User: The target is the transcription regulator AsnC/Lrp ligand binding domain-containing protein from Candidatus Verstraetearchaeota.

Target sequence: MVFTAYVLGVCQIGKEREVLEKCLGIKGVVEGTVVFGEYDIIVKIQTTDVKELSKRVEEIRRIEGLLRSATLISI

Starting minibinder: EDDDVFYADNGNGRIRLLLKASSPEDAEAAARELRKALEDISEELGKEYRSRISFAYAEDGSVYVILEAEAV

The predicted pose of the binder on its target:
């Protein structure tokens, strides 16, 4: 069973790609990109365990330069 | 995978829906899908929502369509 989520992030100005690179280094992050719009980055996470999903999201939230985020889970 | 609707409910009457469109040409259809999903959620929960749609444009040409809704 695979659990999939998106994390939408707002980054400190000028740190968008640095934050994205750190996200992409976290296990379970399968996609990520800088976007133009209300958010600065979007990353996709896939795990086989809901506890692991939560752990990876918390690792992302601790990245320096990520000012705020929202996590969305597939329905 | 591009057809999956993603959801967050913060418990304060606000929800977010997301759908990835492969191109800007598909973004309108994605927006319609999100509004329909909100209608289904509204019916299921017995709540009316005020919503807005925004777009996040990626370098590869994908558009993430985001609906943010607040219960009224």
């Amino acid at each position: 069973m695979v659990f999939t989520a998106y994390v939408l992030g707002v980054c400190q100005i000028g740190k968008e790609r640095e934050v994205l690179e750190k996200c992409l280094g976290i296990k379970g992050v399968v996609e990520g990109t800088v976007v133009f719009g209300e958010y600065d980055i979007i990353v996709k996470i896939q795990t086989t365990d809901v506890k692991e999903l939560s752990k990876r999201v918390e690792e992302i939230r601790r990245i320096e330069g990520l000012l705020r985020s929202a996590t969305l889970i597939s329905i | 995978e591009d057809d999956d609707v993603f959801y967050a409910d913060n418990g304060n009457g606000r929800i977010r829906l997301l759908l990835k469109a492969s191109s800007p040409e598909d973004a309108e259809a994605a927006a319609r899908e999100l509004r329909k999903a909100l209608e289904d959620i509204s019916e299921e929960l017995g709540k009316e929502y005020r919503s807005r749609i925004s777009f996040a444009y990626a370098e590869d040409g994908s558009v993430y369509v985001i609906l943010e809704a607040e219960a009224v």

Every structure and binding verdict here comes from computation rather than experiment.

The first variant is F6L/Y7F. Binder F6 rests against target T4, A5, Y6, L72, I73 and S74, while binder Y7 pairs its backbone with target I73 and touches I75. What's the predicted effect on binding?

Expert: Negative, and strongly so. Both new residues only graze the target, and neighboring binder V5 and A8 lose their contacts too. Leucine may fill too little of the phenylalanine's site to hold this first strand in place, though the two changes aren't separated.

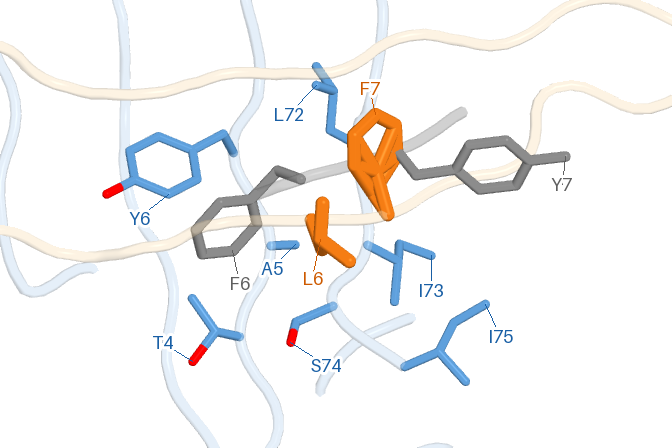
F6L/Y7F, with old side chains in gray, new ones in orange, and target residues including Y6, I73 and I75 in blue. Only one of the repeated predictions is pictured each time, with dashes for its possible hydrogen bonds; the text counts only contacts that most of the models share.

User: Next is F6Y/A58E, changing that same phenylalanine and binder A58, which brushes target T33, V34 and V35. Is it predicted to be a stronger binder than the running best, or a weaker one?

Expert: A much weaker one. No reliable bound arrangement emerges. Tyrosine's hydroxyl may be hard to bury where phenylalanine sits, but the added glutamate could also be responsible.

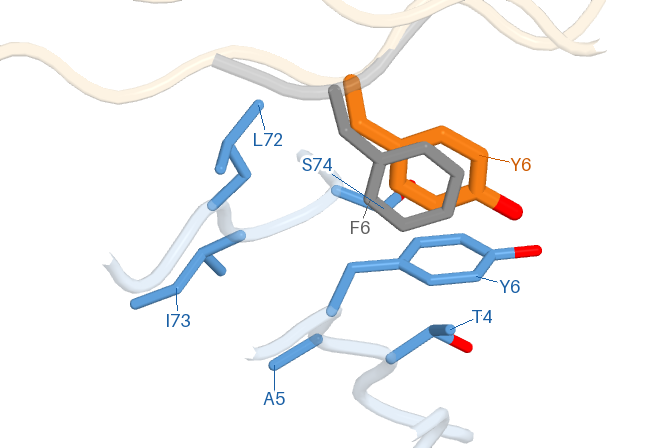
F6Y beside target T4, A5, Y6 and L72 to S74.

User: In Y7L/Y64F, binder Y7 lies along target I73 and I75, and binder Y64, on the fourth strand, contacts target Y6, V35 and I42. Tell me plainly whether this helps or harms predicted binding.

Expert: It helps, and both changes enter the running best. L7 and F64 keep the same partners, so the contacts don't explain the gain. Possibly, shedding a hydroxyl suits the nonpolar surface around target V35 and I42.

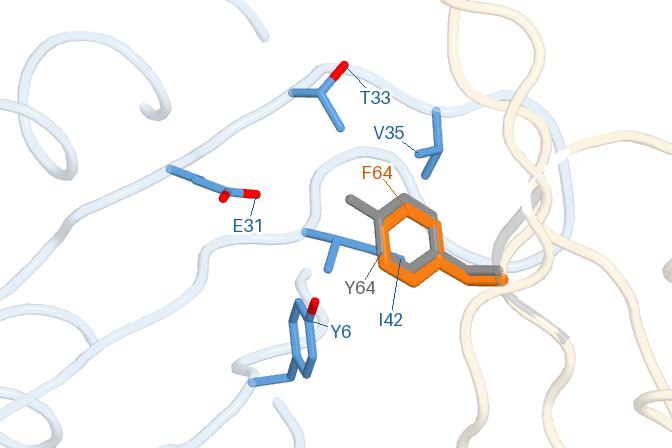
Y64F beside target Y6, V35 and I42.

User: Binder V5, in a loop, touches target I75 and hydrogen-bonds to it backbone to backbone; binder E44, on the helix, has no lasting target contact. Give a verdict on V5F/E44D: tighter, looser, or the same predicted binding?

Expert: Far looser. Binder F5 loses target I75 and only skims I73 and S74, while binder D44 still has no steady partner. The ring may be too bulky to let the backbones pair there.

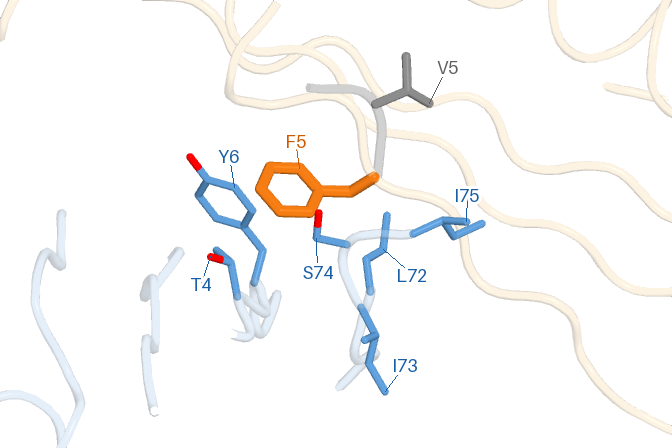
V5F near target I73, S74 and I75.

User: On the binder's second strand, R16 hydrogen-bonds to target Y39 and leans on A70 and L72, while binder K20 just reaches target Y6 and E31. What's the expected effect of R16V/K20R on binding?

Expert: Strongly negative. V16 keeps only target L72. Binder R20 gains a salt bridge to target E31, binder D4 a hydrogen bond to target S74, and binder L18 contact with target L72. Valine may cover its site poorly, but these mixed contacts don't fully explain so large a drop.

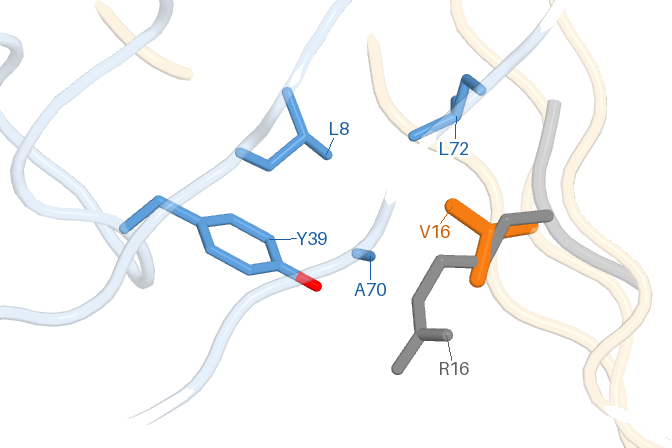
R16V beside target L8, Y39, A70 and L72.

User: R16M/L18W replaces that arginine along with binder L18, which sits against target Y6 and L8. Does the prediction describe a stronger binder or a weaker one?

Expert: A far weaker one, with no dependable placement on the target. Tryptophan plausibly overcrowds the space between the two sheets, although methionine's share is unknown.

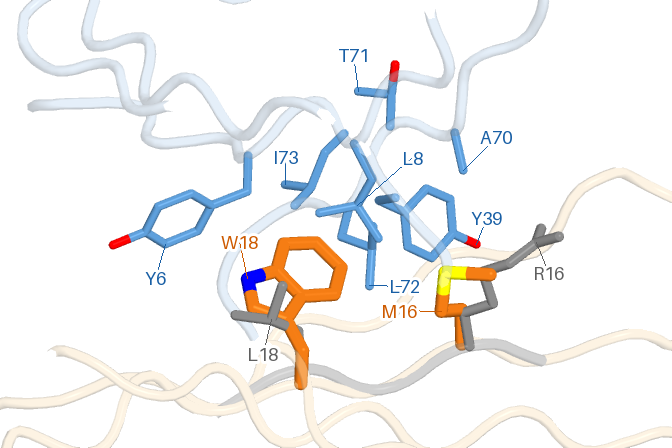
R16M/L18W laid onto the earlier design's pose, near target Y6, L8, Y39 and L72.

User: Binder F6 and L18 both touch target Y6, with F6 also reaching the target's L72 to S74 stretch. Does F6Y/L18I help or harm modelled binding?

Expert: It harms it greatly, leaving the complex too uncertain to read contacts from. A second loss with F6Y casts suspicion on the hydroxyl, though isoleucine's branching near the backbone could also disturb the fit.

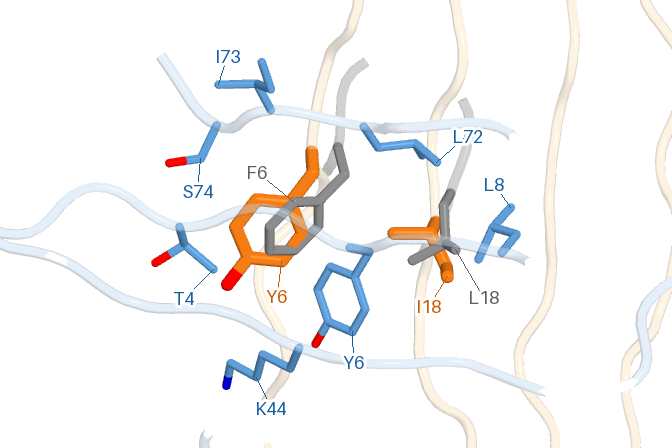
F6Y/L18I among target T4, Y6, L8, K44 and L72.

User: F6W/Y57R enlarges the ring against target T4 to Y6 and replaces binder Y57, whose third-strand backbone bonds to target F36. Is predicted binding tighter, looser, or the same?

Expert: Much looser. R57 keeps the backbone bond and binder L18 picks up target L72, but W6 hardly reaches target I73 and S74. Binder V5 lets go of target I75, and binder R16 loses its bond to target Y39. Tryptophan seems too large to seat itself as phenylalanine does.

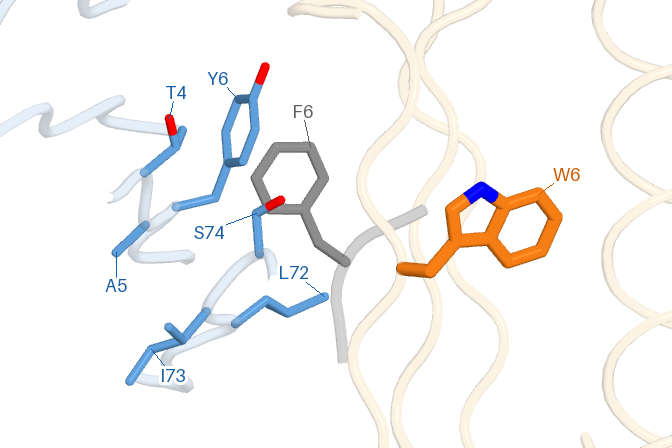
F6W beside target T4, A5, Y6 and L72 to S74.

User: Binder Y57 bonds to target F36, binder F64 meets target Y6, V35 and I42, and binder I66 touches target Y39. How does Y57F/F64L/I66V affect computed binding?

Expert: Negatively, by a wide margin. The binder finds no convincing position. Shrinking two fourth-strand side chains together may leave this nonpolar patch underfilled, but no single change can be blamed.

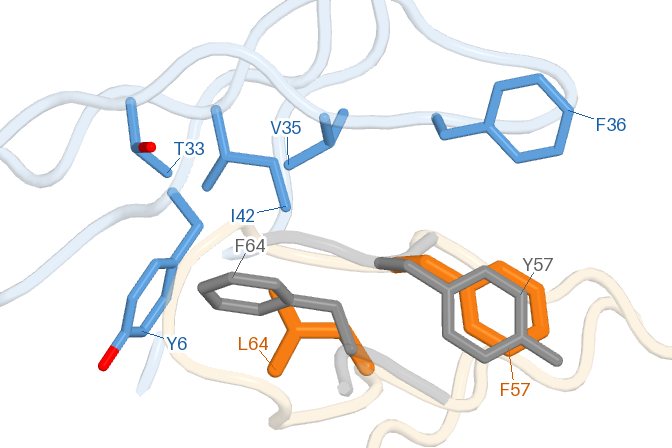
F64L and Y57F near target Y6, V35, F36 and I42.

User: A8N/Y57P/F64I changes binder A8, which rests on target L72, plus Y57 at target F36 and F64 at target Y6, V35 and I42. Is the expected result a stronger binder or a weaker one?

Expert: A stronger one, and all three changes carry forward. N8 keeps target L72 and adds a hydrogen bond to the backbone of T71. P57 retains the bond to target F36, as proline's carbonyl can still accept one, and I64 holds target V35 and I42.

Elsewhere, binder L18, K20 and A58 gain contact with target L72, Y6 and V35, respectively. Binder R16 leaves target A70, binder A56 leaves target V35, and binder R52 loses its salt bridge to target E38. The gain may come from this broader resettling.

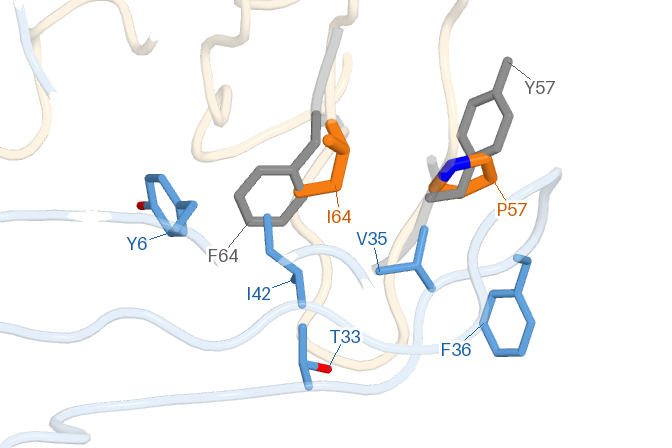
F64I and Y57P near target Y6, V35, F36 and I42.

User: Binder F55 has no stable target contact, binder D60 in a loop touches target T33 and makes a backbone hydrogen bond with it, and binder I64 covers target V35 and I42. Plainly, does F55Y/D60N/I64F help or harm predicted binding?

Expert: It harms it badly, and no trustworthy complex results. Phenylalanine served at position 64 earlier, so it may fit less well in the new surroundings, or another change, such as removing D60's charge, may be costly.

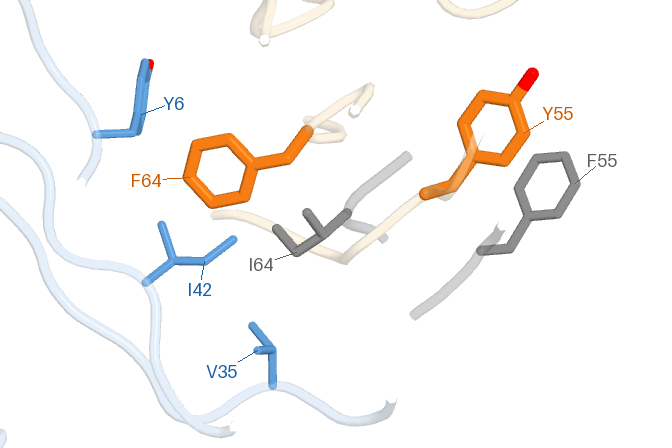
I64F and F55Y with target Y6, V35 and I42.

User: Binder L7 pairs with target I73 and touches I75; binder N8 bonds to target T71 and touches L72. What's the predicted verdict on L7A/N8E: tighter, looser, or the same?

Expert: About the same, so the running best stays. A7 keeps both contacts, suggesting that a large side chain is dispensable there. E8 loses the bond to target T71 but still touches L72, which binder R16 now also contacts.

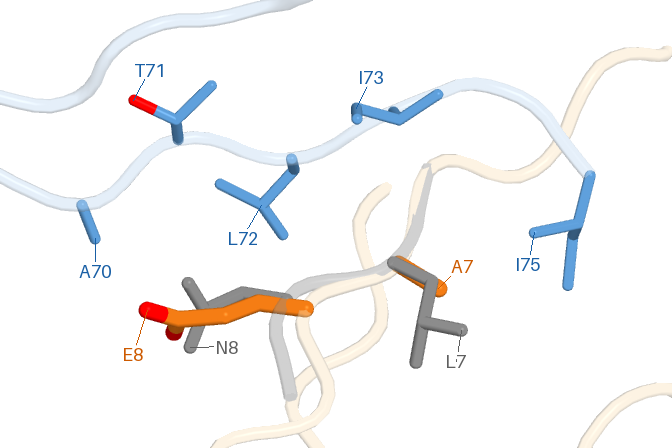
L7A/N8E along target T71, L72, I73 and I75.

User: Binder I15 and F55, on the second and third strands, make no steady contact with the target. What's the modelled effect of I15L/F55Y on binding?

Expert: Neutral, and neither change is kept. The replacements don't engage the target either, which probably explains why these conservative swaps matter so little.

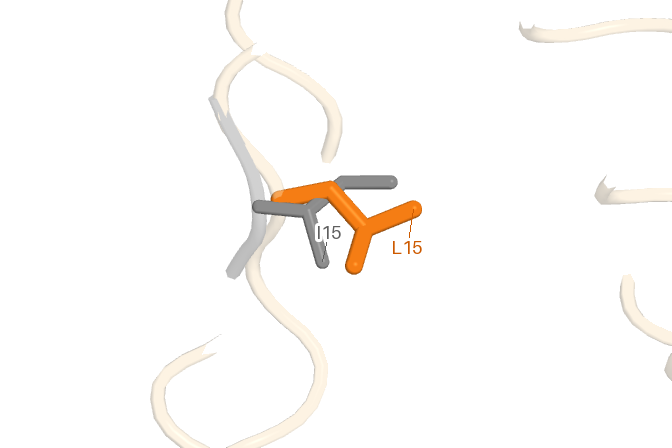
I15L, with no target residue close enough to be drawn.

User: F6L/I64V trims binder F6, at target T4 to Y6 and L72 to S74, and binder I64, at target V35 and I42. Is it predicted to bind more strongly or more weakly than the running best?

Expert: Far more weakly, with no well-defined docking. Removing nonpolar bulk at two separate patches may leave both loosely filled. This echoes the earlier F6L result, again without isolating it.

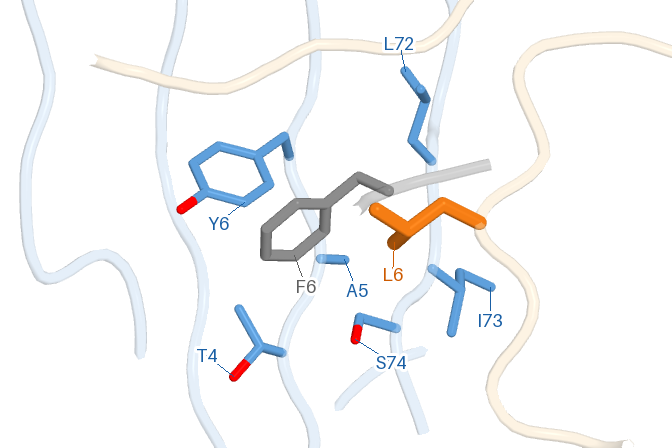
F6L beside target T4, A5, Y6 and L72 to S74.

User: Binder L18 now nestles against target Y6, L8 and L72, while binder A56 only grazes target V35 and F36. Does L18F/A56R help or harm expected binding?

Expert: It harms it severely. The binder can't be placed with confidence. Both changes add bulk facing the target, so crowding is a reasonable guess, consistent with the variant carrying L18W.

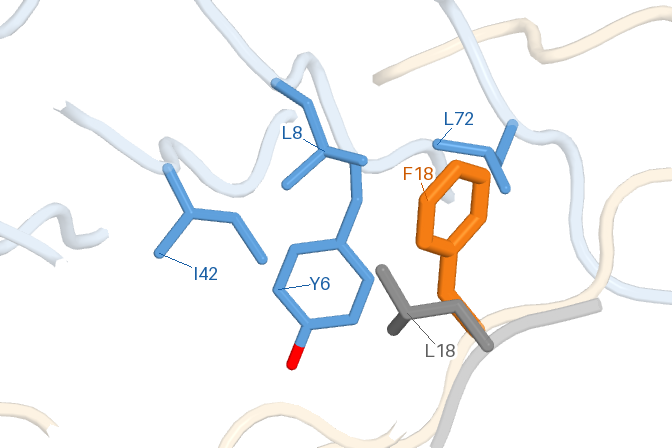
L18F laid onto the earlier design's pose, with target Y6, L8, I42 and L72.

User: F6R/R16K/I66P replaces the binder's ring between target Y6 and L72, plus binder R16 and I66, which respectively bond to and rest on target Y39. Tighter, looser, or the same in the prediction?

Expert: Far looser, without a credible bound structure. Arginine brings charge into a largely nonpolar site, and proline within a strand can break its hydrogen bonding. Either could account for the loss, and lysine's role is unresolved.

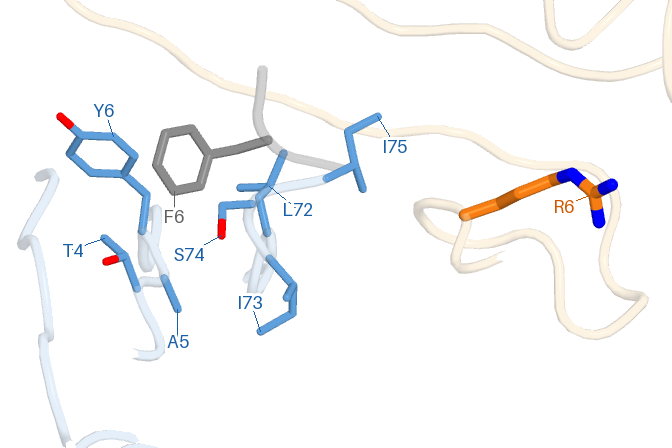
F6R laid onto the earlier design's pose, near target T4 to Y6 and L72 to I75.

User: Binder R16 hydrogen-bonds to target Y39, and binder E68, on the fourth strand, lies near target E38. What's the predicted effect of R16L/E68K?

Expert: Positive, and the pair joins the running best. K68 forms a salt bridge with target E38, and binder I66 gains contact with target L8. L16 only brushes target Y39, A70 and L72. Turning repulsion between two glutamates into attraction is the likeliest reason, although E68K isn't tested alone.

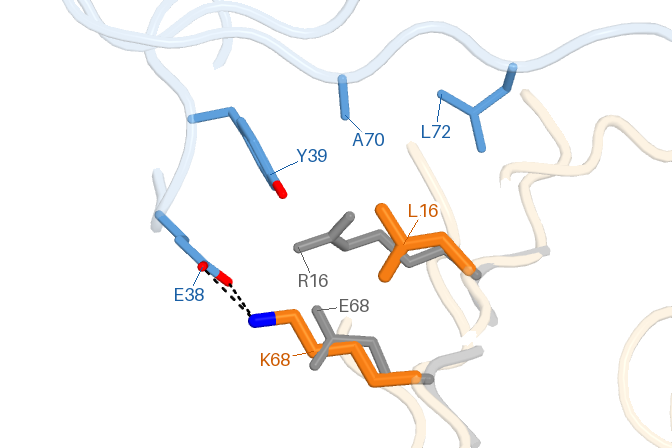
R16L/E68K beside target E38, Y39, A70 and L72.

User: Binder N8 bonds to target T71 and touches L72, and binder P57 pairs with target F36. Does N8A/P57Y give a stronger or a weaker predicted binder?

Expert: A much weaker one, with no settled position on the target. Both residues were tolerated in the starting design, so context seems to matter. Since L7A/N8E gives up the bond to target T71 without clear cost, losing proline's rigidity may be the larger problem, but that remains an inference.

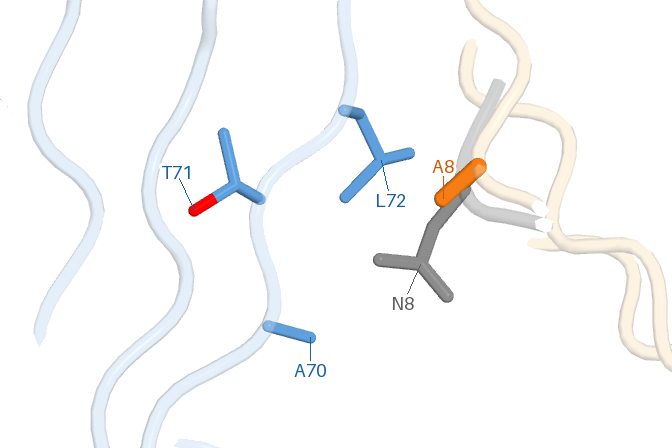
N8A beside target A70, T71 and L72.

User: Which design comes out best overall?

Expert: The one carrying Y7L/A8N/R16L/Y57P/Y64I/E68K relative to the start. It is predicted to bind far better than the starting design, and its interface is modelled with confidence.

Final sequence: EDDDVFLNDNGNGRILLLLKASSPEDAEAAARELRKALEDISEELGKEYRSRISFAPAEDGSVIVILKAEAV

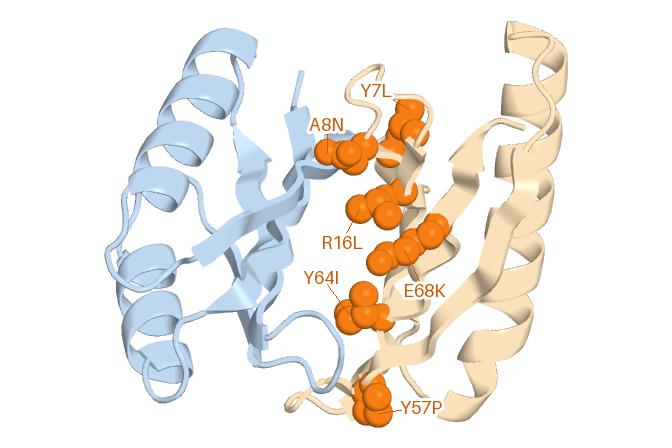
The whole final complex, with the target in pale blue, the binder in pale orange, and side chains that differ from the start as orange spheres.

User: What does this target want from a binder?

Expert: The predictions favor backbone pairing with target I73 and I75, supplied by binder positions 7 and 5, with phenylalanine between them. Position 5 suits valine, while position 7 accepts leucine or alanine. Every variant replacing binder F6 fares far worse, though each also carries other changes.

Across the sheet, they favor medium-sized aliphatic side chains: binder L18, I64 and I66 cover target Y6, L8, V35, Y39, I42 and L72. Binder P57 and N8, bonding to target F36 and T71, are best kept together, and binder D60 holds target T33.

Around that core, they favor complementary charges: binder K20, E59 and K68 opposite target E31, R17 and E38. They argue against aromatic bulk at binder positions 5 and 18, shrinking 64 and 66 together, and an acidic side chain facing target E38.